User: The target is the Retrotransposon Copia-like N-terminal domain-containing protein from Closterium sp. NIES-67.

Target sequence: MAYPSASLSNPITPLRLDPNGSSPNFKEWSYGVDKHLLSRKIEGICLKDVLLNRGKGKMPILPKKLSATATGEELKTHEESMSKYEESYSVWEQADAAIIGVFVGTTPSELVKTYHNYPSAHAIWEYLNDRFLNKTAKS

Starting nanobody, numbered sequentially along the chain: QVQLQESGGGLVQAGGSLRLSCKASGISYSLTFTTWYRQAPGKERELVALIVGNDFTYTVDSVKGRFTISRDNVQNTVYLEMNNLKPEDTAVYYCNAYLTRYNEDYWGQGTQVTVSS

Predicted starting complex, target first:
């Protein structure tokens, strides 16, 4: 029995910008991104969870810097925390980068120039939603 | 200590090619979001190309098809291959490595590219 894989079937219509800086197709693009990511995983991490910064998709938290008065035991504990962080981040960042790749491939250069140095796909997603989703008219 | 060193700039005739390199010490490019910018005299610095993650790359429309960004993790170097160069490509080219893991931003000193007609 053969059936098409989900990975063959869902190109994302690129986001468009009008000259006034609004987007006539933001909701269509946003939905396309959501569907593209819905069942995808990288290193066991669901890409939609990375996009939404939830569950295993949460960006790992950098351990607090050690104080100048740290004991030898505190140094050892901190080294262990950093090692766990490094492993978690290495796994997480591959999933995050895949989503950023979708964004740079489907949004206009003007937007890429703005968001290209954001720290995560979630941060970029928040920016795009803030800019384009349900912008109400000023009263 | 983290350092980025650009090289490969110079004077070239229009239609020519150059390969810029940005070698890192103190960090691994496999862990960074790396970008080439350029700044022409009297103009704002502008994005040229970027590479992130598993070799996702992007180039701006003005250089698309002519410039290619790539990364060599063994040499710990990011490259910008520039083909069919035009006088408007004349600028100082800077590499930037953003190490999101530590929220750290590193810049090279720049390399001059001059394209004569």
């Amino acid at each position: 029995m053969a059936y098409p894989s989900a990975s063959l079937s869902n190109p994302i219509t690129p986001l468009r910008l009008d000259p006034n800086g609004s987007s006539p197709n933001f909701k269509e693009w946003s939905y396309g991104v959501d569907k593209h990511l819905l069942s995808r995983k990288i290193e066991g991490i669901c890409l939609k969870d990375v996009l939404l910064n939830r569950g295993k998709g949460k960006m790992p938290i950098l351990p607090k810097k050690l104080s100048a008065t740290a004991t030898g035991e505190e140094l050892k504990t901190h080294e262990e925390s950093m090692s766990k962080y490094e492993e978690s981040y290495s796994v997480w960042e591959q999933a995050d980068a895949a989503i950023i790749g979708v964004f740079v491939g489907t949004t206009p250069s003007e937007l890429v120039k703005t968001y290209h140095n954001y720290p995560s796909a979630h941060a970029i997603w928040e920016y795009l939603n803030d800019r384009f989703l349900n912008k109400t008219a000023k009263s | 200590q983290v350092q980025l060193q650009e090289s490969g700039g110079g004077l070239v005739q229009a239609g020519g090619s150059l390969r810029l390199s940005c070698k890192a010490s103190g960090i691994s490019y496999s862990l960074t979001f790396t970008t080439w910018y350029r700044q022409a005299p009297g103009k704002e610095r502008e994005l040229v190309a970027l590479i992130v993650g598993n070799d996702f790359t992007y180039t701006v429309d003005s250089v698309k098809g002519r410039f290619t960004i790539s990364r060599d993790n063994v040499q710990n170097t990011v490259y910008l291959e520039m083909n069919n160069l035009k006088p408007e490509d004349t600028a100082v080219y800077y590499c930037n490595a953003y190490l999101t893991r530590y929220n750290e931003d590193y810049w090279g000193q720049g390399t001059q590219v001059t394209v004569s007609s």

The structures and the binding verdicts drawn from them are all computed, not measured.

What's the binding verdict on Y58D in the binder?

Model: Unfavorable: weaker predicted binding. In the starting design, Y58 in CDR2 rests against the target's V104, S109 and V112. With aspartate there, the binder cannot be placed with confidence, so the new contacts are unknown. A likely explanation is that a short, charged side chain covers two nonpolar valines poorly and is costly to take out of water. The starting design remains the current lead.

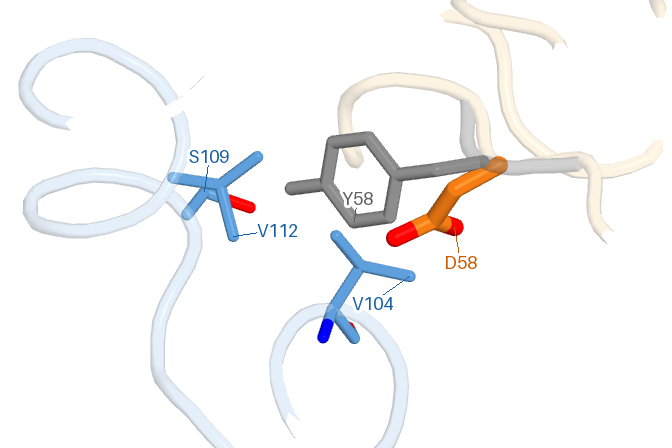
Y58D is laid onto the earlier design's pose, with the old side chain in gray, the new one in orange and the target's V104, S109 and V112 in blue. The close-ups each come from a single predicted structure, whose polar contacts are dashed; the discussion ignores those that don't recur across predictions.

User: Can you tell me whether Y102F improves or worsens binding to the target?

Model: It is predicted to worsen it. Y102 in CDR3 lies against the target's E86 and hydrogen bonds to it. Phenylalanine keeps the ring but lacks the hydroxyl that can donate a hydrogen bond to a carboxylate. That suggests the hydroxyl matters, although this design yields no reliable pose in which to check the idea. The current lead keeps Y102.

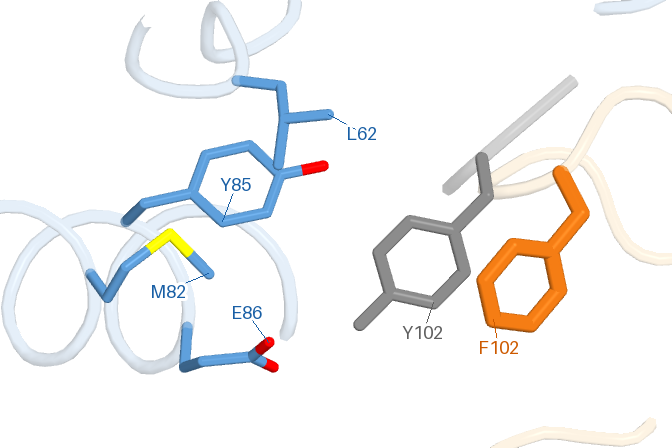
The binder's Y102F edit is shown with the target's L62, M82, Y85 and E86.

User: Does Y58E make this binder stickier to the target?

Model: No, it is expected to be less sticky. The edit removes the CDR2 ring that covers the target's V104, S109 and V112, and where the glutamate would sit is uncertain. Glutamate reaches farther than aspartate but carries the same charge, so it probably has the same difficulty with this largely nonpolar patch. Y58 stays.

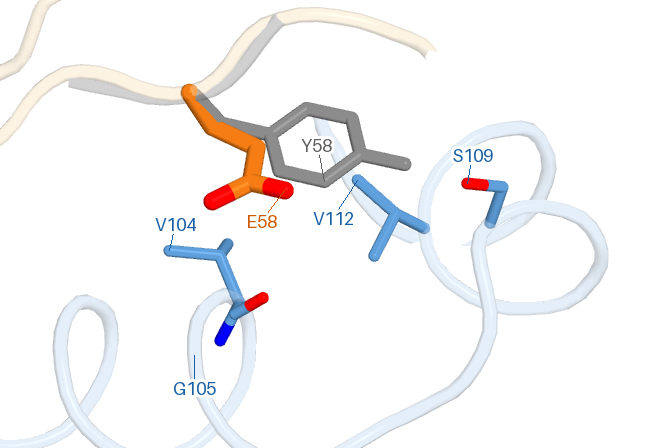
Y58E is laid onto the earlier design's pose beside the target's V104, G105, S109 and V112.

User: What's the verdict on S30V?

Model: Indifferent: no real change in predicted binding. Position 30 is in CDR1, and neither serine nor valine keeps a consistent contact with the target, so the added nonpolar surface has no evident partner. Elsewhere, the binder's T100 picks up packing against the target's Y89, without a clear benefit. The edit is not carried forward.

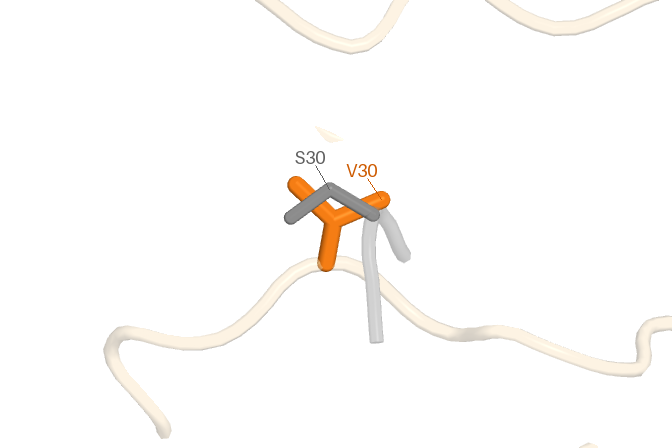
The binder's S30V edit is shown, with no target residue near enough to be drawn.

User: Does Y102L improve or worsen binding?

Model: It worsens it, according to the prediction. Leucine has neither the ring nor the hydroxyl of the CDR3 tyrosine that meets the target's E86, and the modelled complex is too uncertain to show what it does instead. Both nonpolar replacements fare worse than tyrosine, which supports the inference that this acidic spot favors a hydrogen bond donor. The current lead is unchanged.

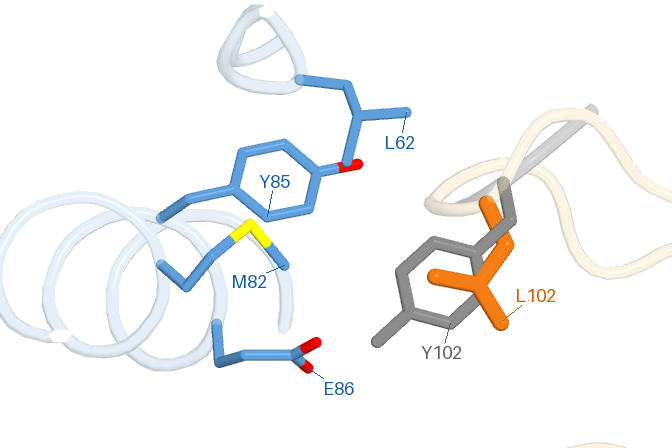
The binder's Y102L edit appears alongside the target's L62, M82, Y85 and E86.

User: Does T100R make the binder stickier?

Model: Yes, it is predicted to be stickier. T100 in CDR3 hydrogen bonds to the target's Y89 and sits against its P119. Arginine keeps the P119 contact and trades the hydrogen bond for a salt bridge with the target's D96. Its length and positive charge plausibly let it use an acidic partner that threonine cannot reach.

Other binder residues adjust too. R101 gains a hydrogen bond to the backbone of the target's E86 and stops packing against its Y85, while the binder's F56 loses contact with the target's A98. The T100R design becomes the current lead.

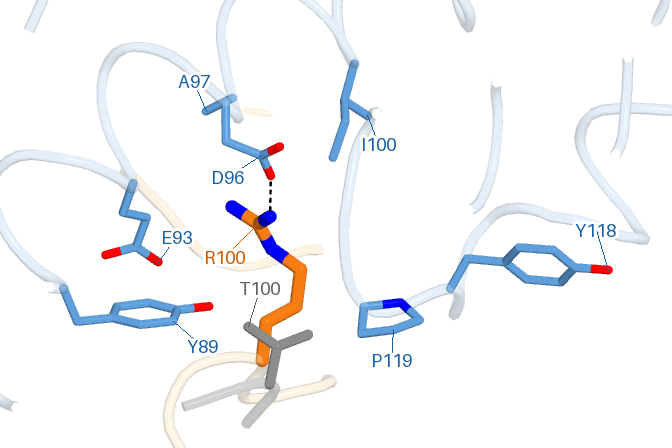
The binder's T100R edit is shown among the target's Y89, E93, D96, A97, I100, Y118 and P119.

User: What's the binding verdict on L31N?

Model: Unfavorable: computed binding is weaker than for the current lead. L31 in CDR1 only grazes the target's E93, whereas asparagine settles against it. The contacts don't explain the loss, but they do show that a closer contact need not be a helpful one. L31 is kept.

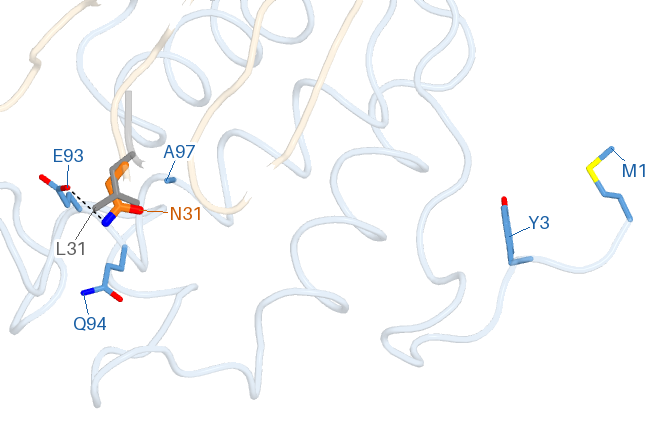
The binder's L31N edit is shown with the target's M1, Y3, E93, Q94 and A97.

User: Can you tell me whether F56L improves or worsens binding?

Model: It worsens predicted binding. F56 in CDR2 lies over the target's G101, a helix position with no side chain, and leucine touches the same residue. A flat ring and a branched side chain may fit that surface differently, but the unchanged contact offers no clear cause. The current lead keeps F56.

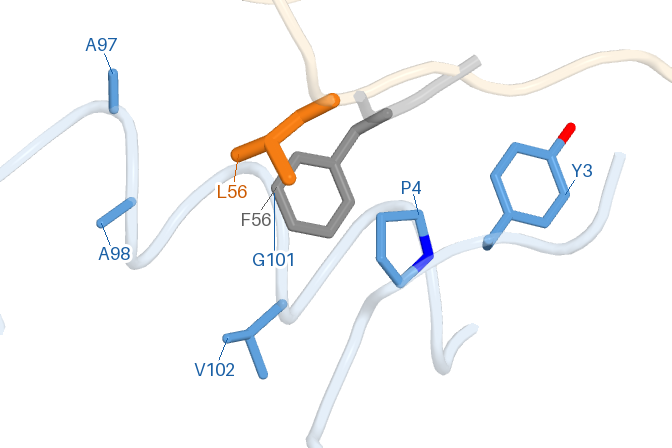
The binder's F56L edit appears with the target's Y3, P4, A97, A98, G101 and V102.

User: Is the binder stickier with Y98I?

Model: No, it is modelled as about equally sticky. Y98 in CDR3 only brushes N117 and P119 in a target loop, while isoleucine makes fuller contact with N117. The aromatic ring therefore seems dispensable, and setting a hydrocarbon against that polar residue brings no evident gain. The edit is not adopted.

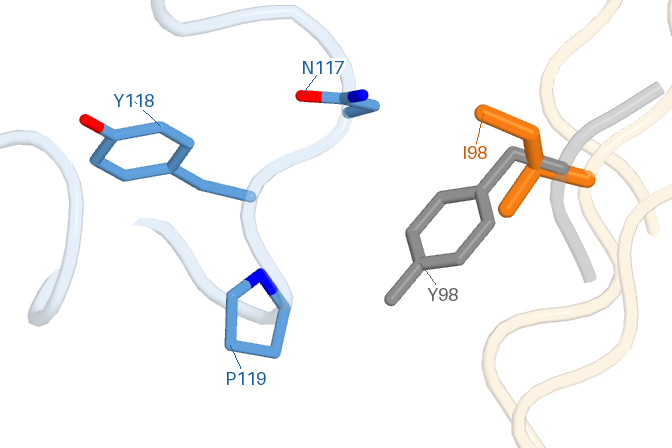
The binder's Y98I edit is shown beside the target's N117, Y118 and P119.

User: What's the verdict on L50M?

Model: Unfavorable: binding is expected to weaken. L50 in CDR2 presses against the target's H116. Methionine keeps that contact and also reaches the target's V104, so lost packing is not the apparent cause. One possibility is that the more flexible methionine costs more to hold in place than its extra reach returns. L50 stays.

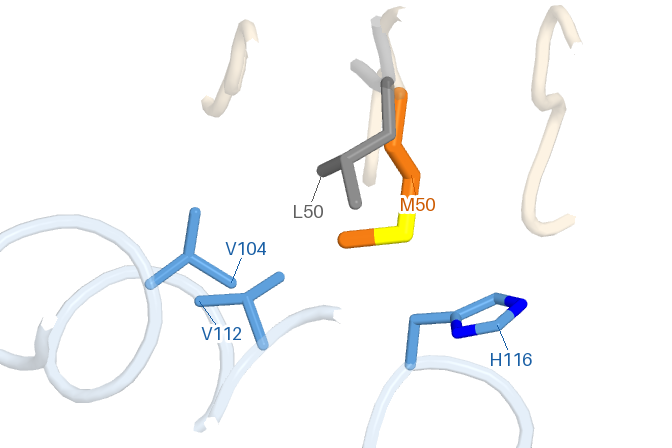
The binder's L50M edit is shown with the target's V104, V112 and H116.

User: Does R101Y improve or worsen binding to the target?

Model: It worsens predicted binding by a large margin. R101 in CDR3 forms salt bridges with the target's E86 and E93, lies along Y89, and hydrogen bonds to S90 and the backbone of E86. Its own backbone also bonds to the target's Y85 and Y89.

Tyrosine still fits against the target's Y85, E86 and Y89, keeps the backbone bond to Y85 and hydrogen bonds to E86. However, both salt bridges go, as do the bonds to Y89 and S90, and the binder's neighboring Y102 loses its hold on E86. The likely lesson is that a neutral ring cannot replace a long, positively charged side chain on this acidic helix face. The current lead retains R101.

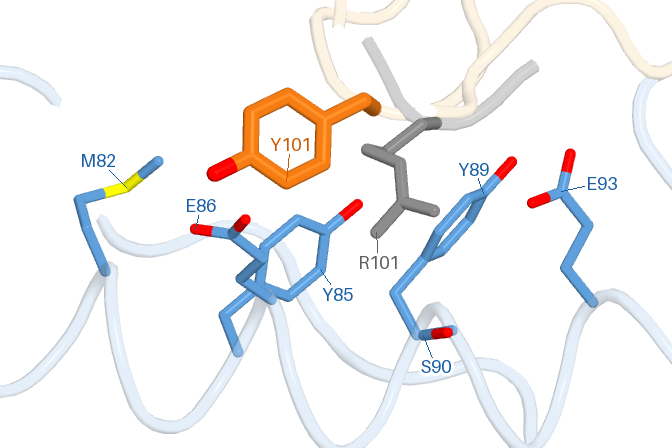
The binder's R101Y edit is shown against the target's M82, Y85, E86, Y89, S90 and E93.

User: Does Y98Q make this binder stickier?

Model: Yes, stickier in the prediction. Where the CDR3 tyrosine only skims the target's N117 and P119, glutamine nestles against N117. Isoleucine does that too without a benefit, so this contact alone is unlikely to be the reason.

The difference may lie with the binder's R100, which gives up its salt bridge to the target's D96 and hydrogen bonds to the target backbone at H116 and Y118. A slimmer, polar neighbor may help the arginine adopt that arrangement. The design comes out ahead even though the binder's R101 loses its bond to the backbone of the target's E86 and its own backbone bond to Y89. The current lead now carries T100R and Y98Q.

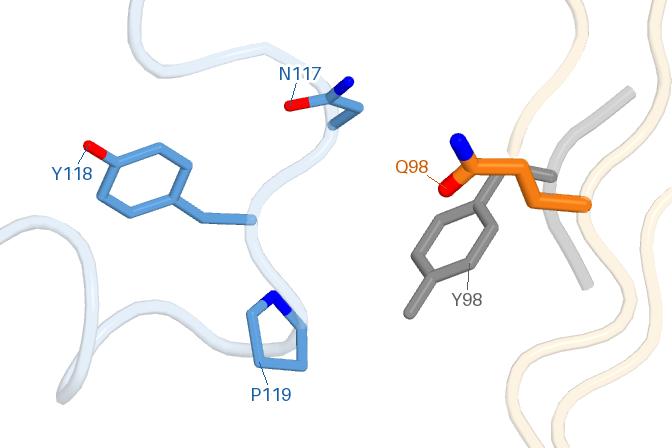
The binder's Y98Q edit appears beside the target's N117, Y118 and P119.

User: What's the binding verdict on T57S?

Model: Indifferent: no real change is predicted. T57 in CDR2 has only a glancing contact with the target's V104, and serine, a methyl group smaller, has no lasting contact. The binder's framework Y37 gains packing against the target's H116, with no clear effect overall. The methyl seems to matter little, and the current lead stays as it is.

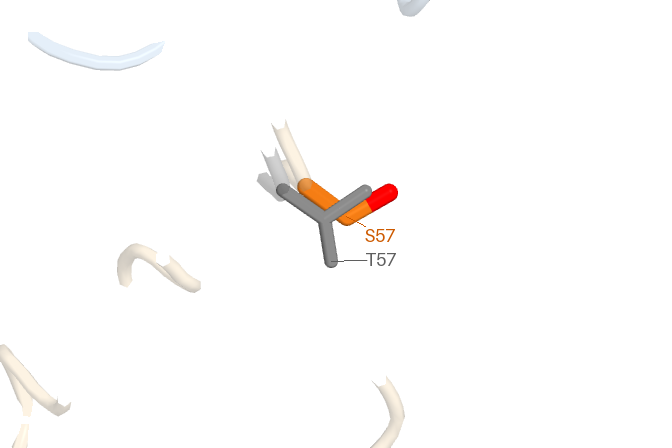
The binder's T57S edit is shown, with no target residue close enough to appear.

User: On the current lead, does Y58E improve or worsen binding?

Model: It is predicted to worsen it here as well. Y58 covers the target's V104, S109 and V112 and hydrogen bonds to S109. This time the glutamate can be placed, and it keeps only the V104 contact. The binder's T32 also loses its hydrogen bond and packing with the target's E93. Together with the earlier acidic replacements, this suggests that the patch prefers a broad, uncharged ring. Y58 stays.

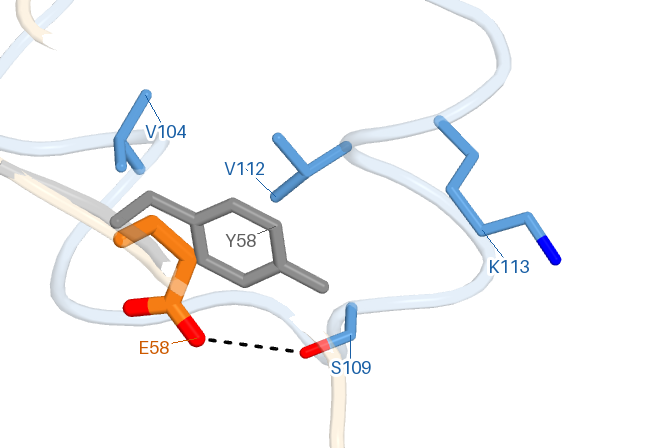
The binder's Y58E edit is shown with the target's V104, S109, V112 and K113.

User: Does F56V make the binder stickier to the target?

Model: Yes, it is computed to be stickier. In the current lead, F56 in CDR2 touches the target's A98 and G101, while valine touches only G101. Elsewhere, the binder's Y37 gains packing against the target's H116, and the binder's T32 and V52 lose packing against the target's E93 and I100, respectively.

A compact valine may let the binder settle differently against the helix, but the contacts don't establish that. Nor is smaller simply better, since leucine fares worse than phenylalanine, albeit in a design without Y98Q. F56V joins the current lead.

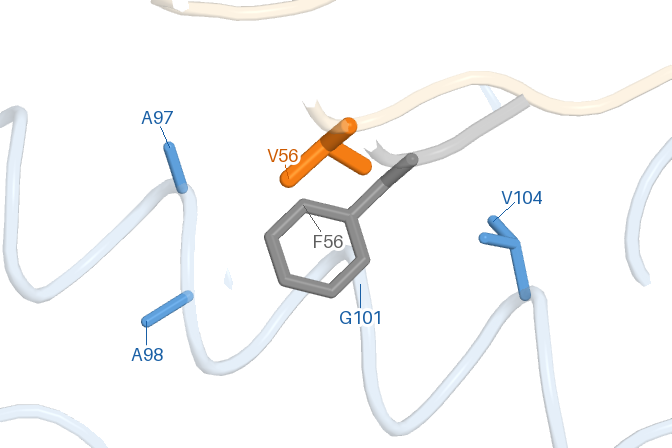
The binder's F56V edit is shown with the target's A97, A98, G101 and V104.

User: Which design is best overall?

Model: The one combining F56V, Y98Q and T100R. Its predicted binding is far better than that of the starting design, and its interface is modelled with confidence.

Final sequence: QVQLQESGGGLVQAGGSLRLSCKASGISYSLTFTTWYRQAPGKERELVALIVGNDVTYTVDSVKGRFTISRDNVQNTVYLEMNNLKPEDTAVYYCNAQLRRYNEDYWGQGTQVTVSS

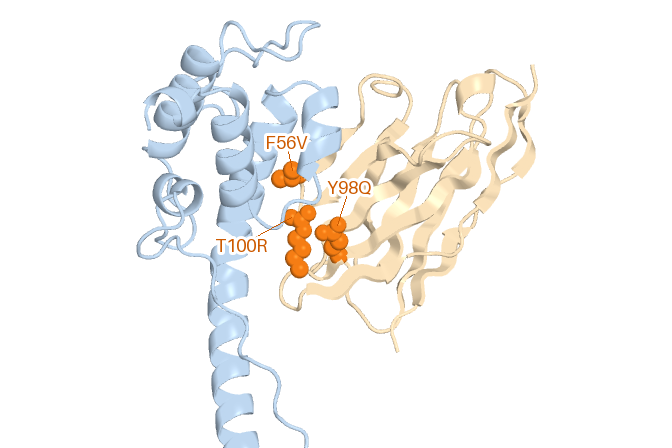
The whole final complex is shown with the target in pale blue, the binder in pale orange and the side chains changed by F56V, Y98Q and T100R as orange spheres.

User: What does this target want from a binder?

Model: The predictions favor positive charge and hydrogen bond donors in CDR3. In the final design, the binder's R101 pairs with the target's E93, lies on Y89 and bonds through its backbone to Y85. The binder's Y102 touches the target's M82 and hydrogen bonds to E86. Arginine at binder position 100 reaches the target backbone at H116 and Y118, with glutamine favored over tyrosine or isoleucine nearby at 98.

In CDR2, they favor uncharged side chains of a suitable shape: tyrosine at 58 to cover the target's V104 and V112 and bond to S109, leucine at 50 against its H116, and valine at 56 over its G101. The binder's V52 and framework residues Y37, L47 and D61 complete the modelled interface, though no edit tests them.

The predictions argue against acidic residues at binder position 58, nonpolar replacements at 102, methionine at 50, leucine at 56 and asparagine at 31. Most of all, they argue against trading the charged arginine at 101 for a neutral tyrosine.